# Editing a minibinder against CheW

The target was CheW from Oceanospirillaceae, a coupling protein of bacterial chemotaxis.

Target sequence: MEMLEQTPALTNQYLTFMVHGKRYAISILEVKEIIEVSSMTRVPMAADAIRGVINLRGNVAPVIDLNQRLKNTATKIGRRSVILVVERHDQQDREIFGMLVDSVSEIVEIDLHDIQDAPDFGVGIRQEFIERMARINGSFVVMLHLGRILDAEELSQREAS

Starting binder, 63 residues: NFRITFDPDPKNLPENIEKLENLFKKIAKKYGDDEDGEEFKDITEKLKEILEKLYQKYKEEEQ

In silico complex, binder last:
Amino acid sequence: MEMLEQTPALTNQYLTFMVHGKRYAISILEVKEIIEVSSMTRVPMAADAIRGVINLRGNVAPVIDLNQRLKNTATKIGRRSVILVVERHDQQDREIFGMLVDSVSEIVEIDLHDIQDAPDFGVGIRQEFIERMARINGSFVVMLHLGRILDAEELSQREAS
Amino acid sequence: NFRITFDPDPKNLPENIEKLENLFKKIAKKYGDDEDGEEFKDITEKLKEILEKLYQKYKEEEQ
Repeated sequence: MEMLEQTPALTNQYLTFMVHGKRYAISILEVKEIIEVSSMTRVPMAADAIRGVINLRGNVAPVIDLNQRLKNTATKIGRRSVILVVERHDQQDREIFGMLVDSVSEIVEIDLHDIQDAPDFGVGIRQEFIERMARINGSFVVMLHLGRILDAEELSQREAS
Repeated sequence: NFRITFDPDPKNLPENIEKLENLFKKIAKKYGDDEDGEEFKDITEKLKEILEKLYQKYKEEEQ
């Protein structure tokens, strides 16, 4: 039974986090783990946006460096750096991966009337990474499109070396 | 390093709520009043609250 779709407390809850001085959000339903990170081994010959790998209960998953993916500059790992372990909810594919971010902020409730379509311009990242925009306390926060963050075909084509 | 796991699977809600409570206690013990741990403590407690609400809704629907 999929009770999750029938309770407002779950479908309107979002985790916010920081990447390169900007705040982003994803649905709590997409979050599986939040991992404190002090260091990470880089995978040789991987695309620049793939910072490394993590072990998730015996399975290996890639970790996407969101500073690199969104802003073309590598994350400087600090005391508040975390990996957000997320699951992509595509129709046919269910992929789990990590996103390295600068810090987590909070879990907030966002009502539907505060969510609007992504603008055609003016956000500072590629539009395909934006699923929607949300207003939180008078400021706009980008709701990330996880299906575009880990795009194996795009990442292998651009960063194959 | 801490791992905060969020698992809203209805079959395992009581167990998952207990896991978050135990993790909250560990985080609180490690950081005490240190601000560096506040984000983790707040997120863990909020996740537990979310699972508790889901569990209550699940129980109501079984009736």

The site combined an exposed strand, K32 through I35, with a hydrophobic surface that included I28, V82, V104 and I107. Charged E36 and R80 lay at its rim. The binder paired its own strand with the target's and laid its second helix across the hydrophobic surface. Binding was never measured, and every structure and outcome here is a computed prediction.

## D42K

Binder D42, in the second helix, had no steady target contact. With D42K, the binder was predicted to grip the target better, and the mutant became the running best. K42 made no steady contact either. Binder N1 gained a hydrogen bond to target S38, and binder I50 lost target L10, but neither change clearly explained the gain.

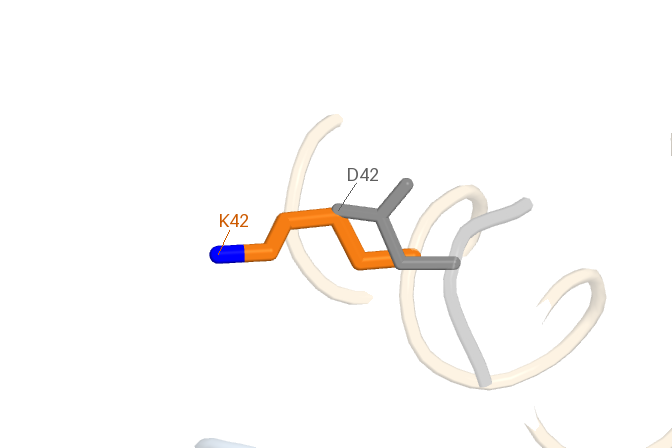
D42K, with no target residue near enough to draw; close-ups show old side chains in gray, new ones in orange and target residues in blue. The close-ups each come from a single predicted structure, whose polar contacts are dashed; a bond that most other predictions lack is treated as absent in the text.

## K46N

Binder K46, a turn farther along, lay against target I107. For K46N, the prediction was strongly unfavorable. The mutant could not be placed reliably on the target. Lysine's long hydrocarbon stem probably covered I107 in a way that short, polar asparagine could not.

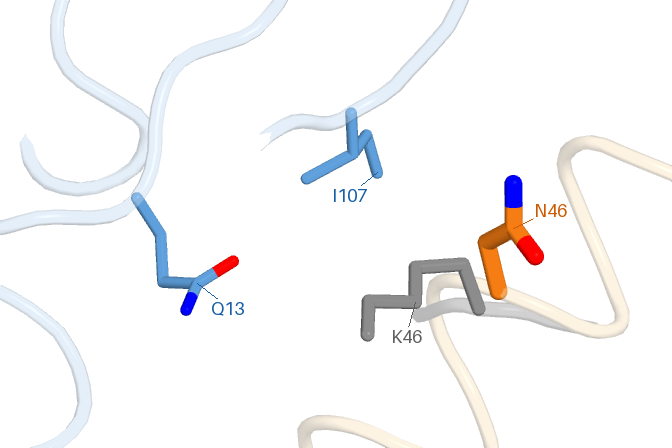
K46N with target Q13 and I107.

## F2Y

Binder F2, just before the strand, rested on target E36 and hydrogen-bonded to it through the backbone. Set against the running best, F2Y was far inferior in predicted binding. Y2 kept the backbone bonds but lost the packing. Binder I4, T5 and F40 also lost contacts with target I34, E33 and V104, respectively, suggesting that the added hydroxyl fitted poorly in these surroundings.

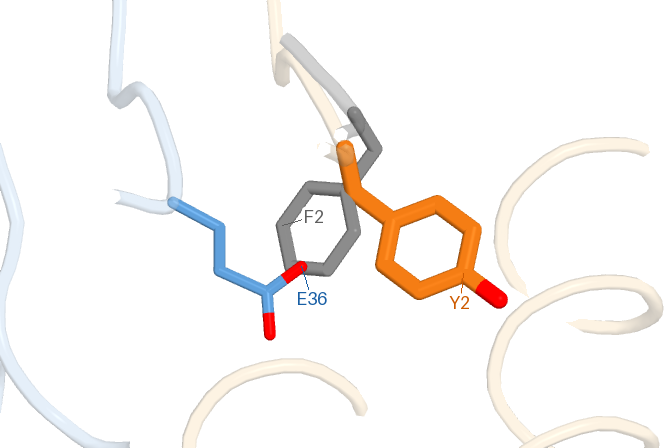
F2Y with target E36.

## G37Y

Binder G37, in the loop before the second helix, made no steady target contact. G37Y was evaluated for its predicted effect on binding, and the call was favorable, so it joined D42K in the running best. Y37 packed against target E36 and hydrogen-bonded to it, while binder F2, K30 and Y31 each gave up a contact with that glutamate. Tyrosine apparently made a better partner by offering both a broad ring and a hydroxyl.

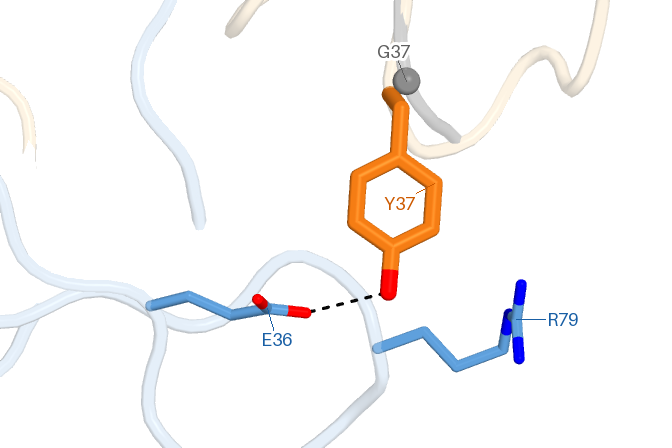
G37Y with target E36 and R79.

## F2Y again

Binder F2 now held target E36 through backbone hydrogen bonds alone. The modelled interface of F2Y was far worse than that of the running best. No dependable binding arrangement emerged, so Y37 had evidently not made the extra hydroxyl acceptable.

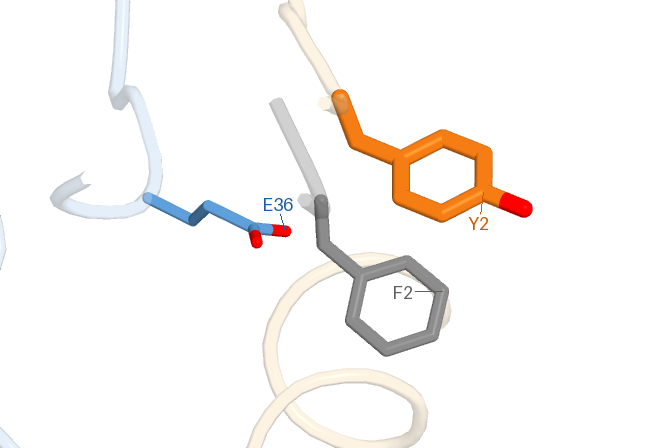
F2Y with target E36.

## R3Y+D36G+E39D+K46E

Binder R3 formed a salt bridge with target E33 and touched I35. Binder D36 paired with target R79 and R80, binder E39 with R80 while touching V104, and binder K46 covered target I107. With these edits, the binder was predicted to grip far worse. Its position became uncertain. Lost charge pairs were a plausible cause, but no edit could be singled out.

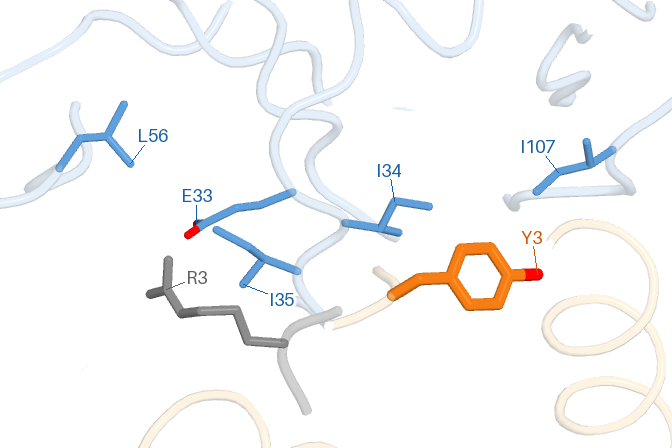
R3Y with target E33, I34, I35, L56 and I107, the mutant superimposed on the earlier design's pose.

## N1M+P8F+F24I+K57E

Binder N1 hydrogen-bonded to target S38 and the E36 backbone, and binder P8 touched target L10. Binder F24 and K57 had no steady partners on the target. The prediction for this set was essentially no effect, and it was not kept.

F8 reached target L10, I28 and L29, and binder F6 added packing on target V31, K32 and I34. M1 only rested on target E36, and binder F2 and Y37 each lost a hydrogen bond to that residue. Gains and losses may have cancelled.

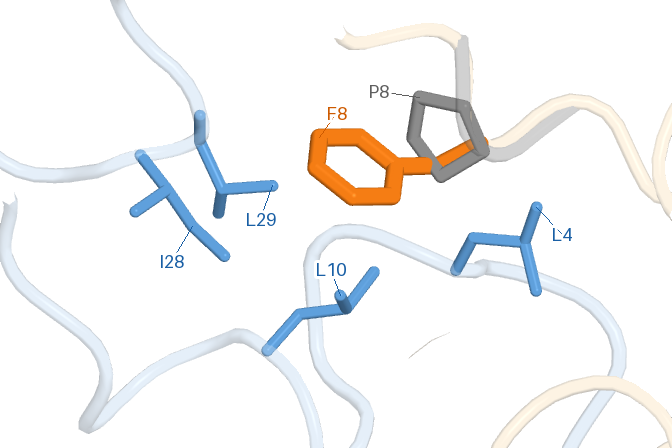
P8F with target L4, L10, I28 and L29.

## D36N+I43Q+L47F+E61D

Binder D36 formed salt bridges with target R79 and R80. Binder I43 packed on target V104, E106 and I107, binder L47 touched I107, and binder E61 had no steady contact. Compared with the running best, this mutant's computed binding was far inferior. No credible complex was found. Neutralizing D36, making position 43 polar or enlarging L47 could each have contributed.

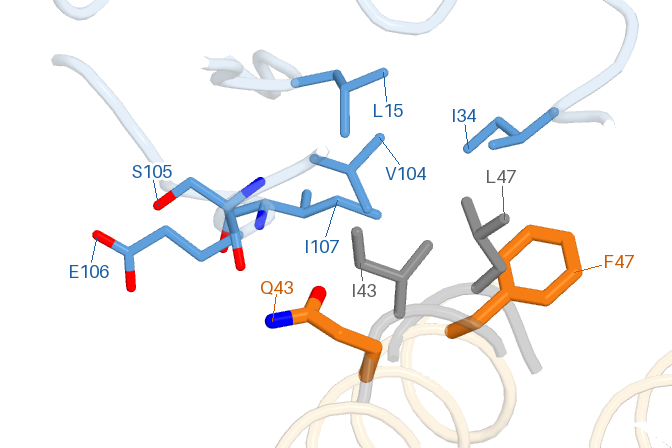
I43Q+L47F with target L15, I34 and V104 through I107, the mutant superimposed on the earlier design's pose.

## K46N again

Binder K46 still lay across target I107, now in a design carrying Y37. The predicted effect of K46N on binding was judged strongly unfavorable. Again the binder had no reliable placement, consistent with a need for a long side chain over I107.

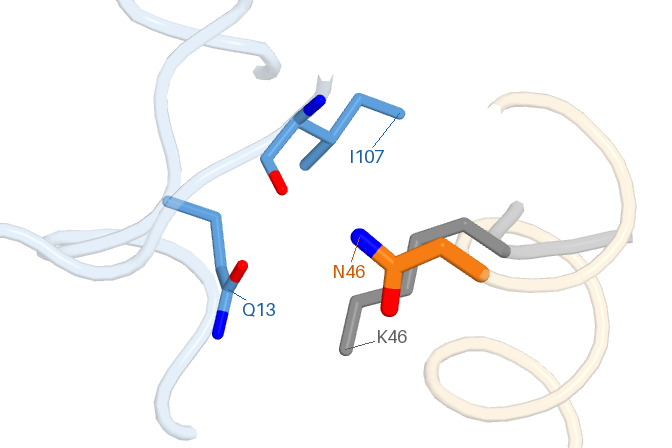
K46N with target Q13 and I107, the mutant superimposed on the earlier design's pose.

## Y37V

Binder Y37 both touched and hydrogen-bonded to target E36. The predicted interface of Y37V was worse than that of the running best. V37 made no steady contact, and binder N1 lost its bond to target S38, although binder F2 regained its packing on target E36. Like glycine, valine presumably lacked the reach and the hydroxyl to engage the glutamate.

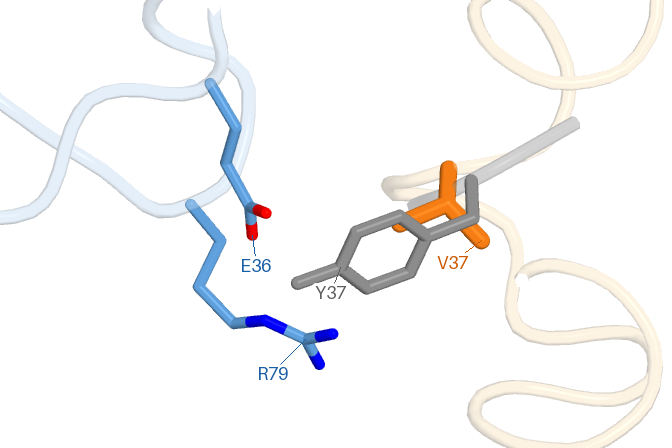
Y37V with target E36 and R79.

## R3K+F6M+F40Y+K57I

Binder R3 contacted target E33 and I35, while binder F6 packed on target L10 and I28 and made a backbone bond to K32. Binder F40 sat on target I34 and V82, and binder K57 had no steady contact. With these edits, the modelled grip was far weaker. No trustworthy pose remained. Losing the F6 ring or putting a hydroxyl among hydrophobic residues might have been responsible, but the edits were not separated.

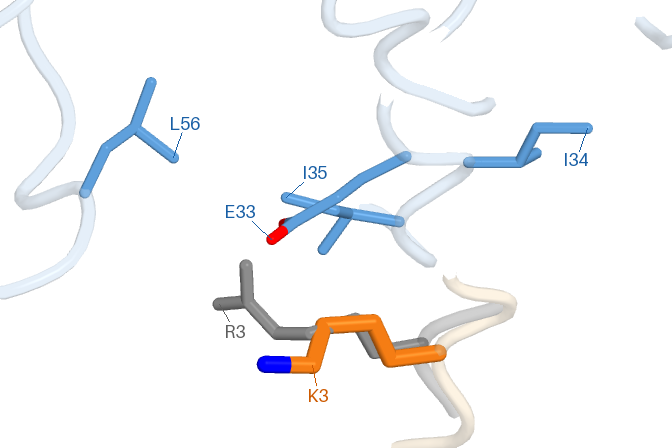
R3K with target E33, I34, I35 and L56.

## F40L

Binder F40, early in the second helix, packed against target I34 and V82. For F40L, the prediction was no appreciable effect, and the running best stayed unchanged. L40 only grazed target I34 and V104, but binder F2 now packed on target I35, E36 and V82. Binder N1 and Y37 lost their hydrogen bonds to the target. The F2 ring seemed to compensate by using space that the smaller leucine had freed.

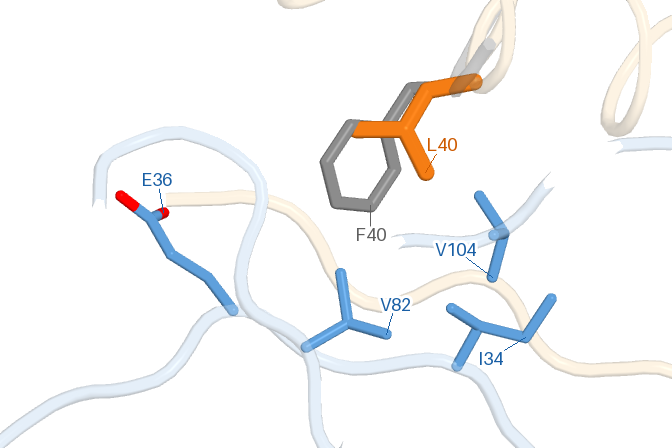
F40L with target I34, E36, V82 and V104.

## F2L

Binder F2, with F40 still in place, made backbone hydrogen bonds to target E36. Against the running best, F2L was far inferior in expected binding. L2 scarcely reached target E36, and binder N1 lost its bond to target S38. The ring may have helped seat this end of the strand.

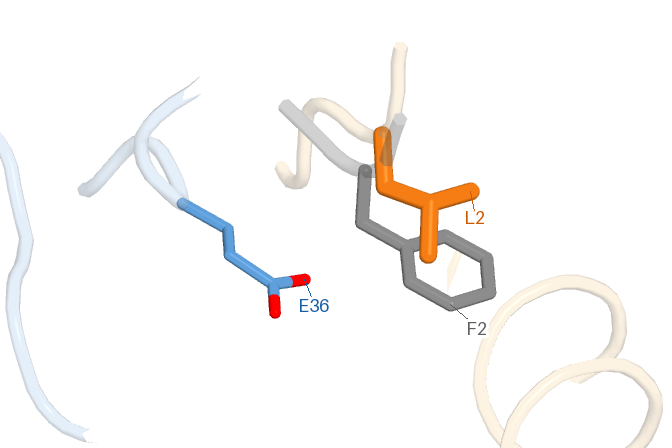
F2L with target E36, the previous binder superimposed on the new pose.

## F2Y+P8F+F40L+I43V

Binder F2 bonded to target E36, and binder P8 touched target L10. Binder F40 covered target I34 and V82, and binder I43 covered target V104, E106 and I107. The call on predicted binding was favorable, and all four edits entered the running best.

Y2 kept its backbone bonds and packed on target I35, E36 and V82, while L40 made only light contact. F8 spanned target L10, I28 and L29, binder F6 again broadened its packing, and V43 added target L15. Binder N1 lost its hydrogen bonds.

Tyrosine at position 2 had fared badly twice alongside F40, so L40 may have made room for it. That remained an inference, and no single edit could take the credit.

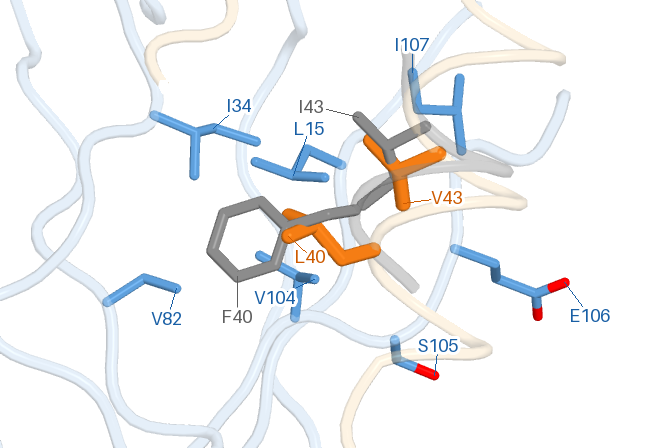
I43V+F40L with target L15, I34, V82 and V104 through I107.

## Y2H+E35M+K46R+K57Q

Binder Y2 packed on target I35, E36 and V82, and binder E35 brushed target R80. Binder K46 covered target I107, while binder K57 had no steady contact. This mutant's computed interface was worse than that of the running best. H2 retained only a backbone bond to target E36, whereas R46 still covered target I107, and M35 and Q57 made glancing contacts. Lost packing at position 2 was a plausible cause, though it was not isolated.

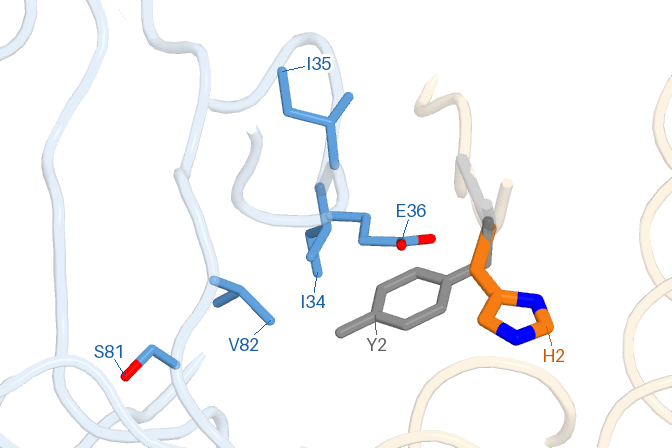
Y2H with target I34, I35, E36, S81 and V82.

## V43E

Binder V43 nestled among target L15, V104, E106 and I107. With V43E, the binder was predicted to grip far worse. It had no convincing position on the target. Burying a carboxylate in a hydrophobic patch, near another glutamate, was probably costly.

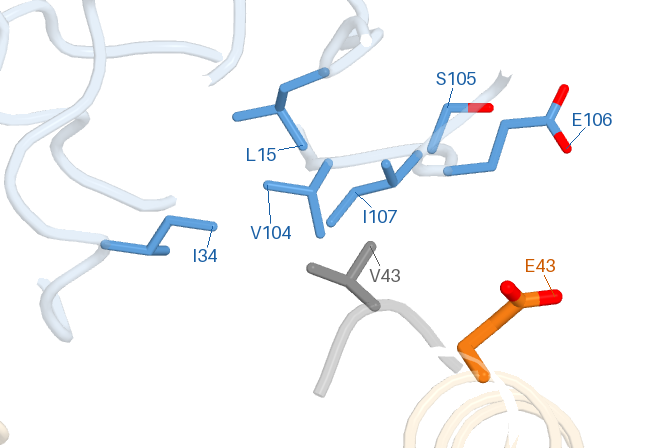
V43E with target L15, I34 and V104 through I107, the mutant superimposed on the earlier design's pose.

## E61Q

Binder E61, near the end of the second helix, had no steady target contact. For E61Q, the prediction was no real effect, and the edit was left out. Q61 was equally unengaged, so the charge here probably mattered little.

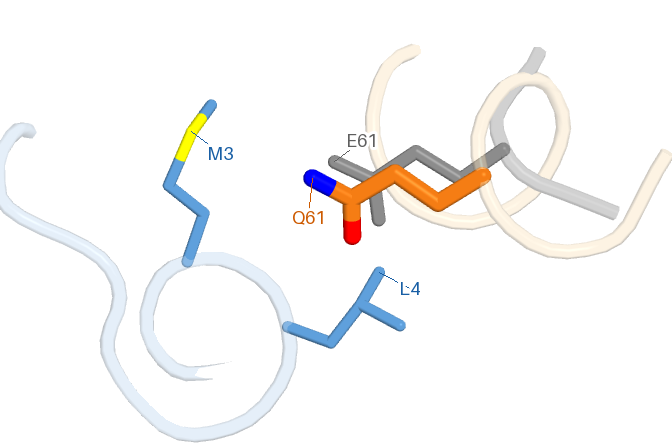
E61Q with target M3 and L4.

## I4R

Binder I4, in the strand, packed on target I34 and paired with its backbone. Measured against the running best in the model, I4R was far inferior. The binder moved to a different pose, where R4 just brushed target D93. A long, charged side chain apparently could not replace isoleucine against hydrophobic I34.

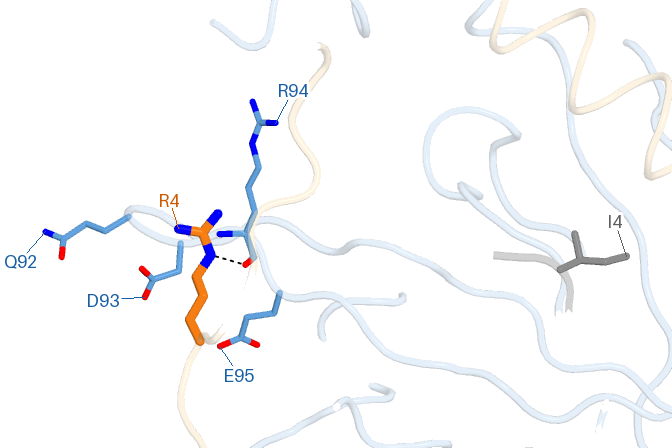
I4R with target Q92 through E95, the previous binder superimposed on the new pose.

## The final design

The best design overall carried F2Y+P8F+G37Y+F40L+D42K+I43V. Its predicted binding was far better than that of the starting binder, and its interface was modelled with confidence.

Final sequence: NYRITFDFDPKNLPENIEKLENLFKKIAKKYGDDEDYEELKKVTEKLKEILEKLYQKYKEEEQ

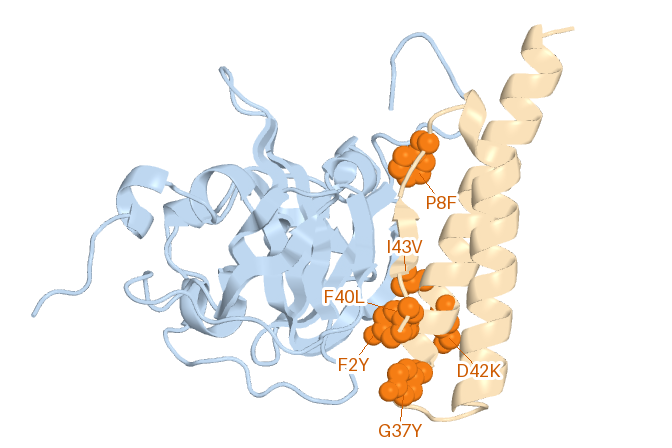
The final complex, with the target pale blue, the binder pale orange and side chains changed from the start as orange spheres.

## What the target wanted

The predictions favored a binder strand that paired with the target backbone at K32, I34 and E36, supported by hydrophobic side chains. Binder I4 packed on target I34, while aromatic F6 and F8 covered the surface around target I28. Position 2 did best with a large aromatic ring, with tyrosine succeeding only in the combination that included the smaller L40.

On the second helix, the models favored a branched hydrophobic residue at binder position 43 and a long side chain at 46, both over target I107. Binder Y37 and K42 each improved predicted binding, although neither held a steady target contact in the final model. At the rim, binder R3 paired with target E33, and binder D34 and D36 with target R79, with D36 also reaching R80. These charge pairs were never tested singly.

The predictions argued against arginine at binder position 4, glutamate at 43, asparagine at 46, valine in place of Y37, and leucine or tyrosine at 2 while F40 remained.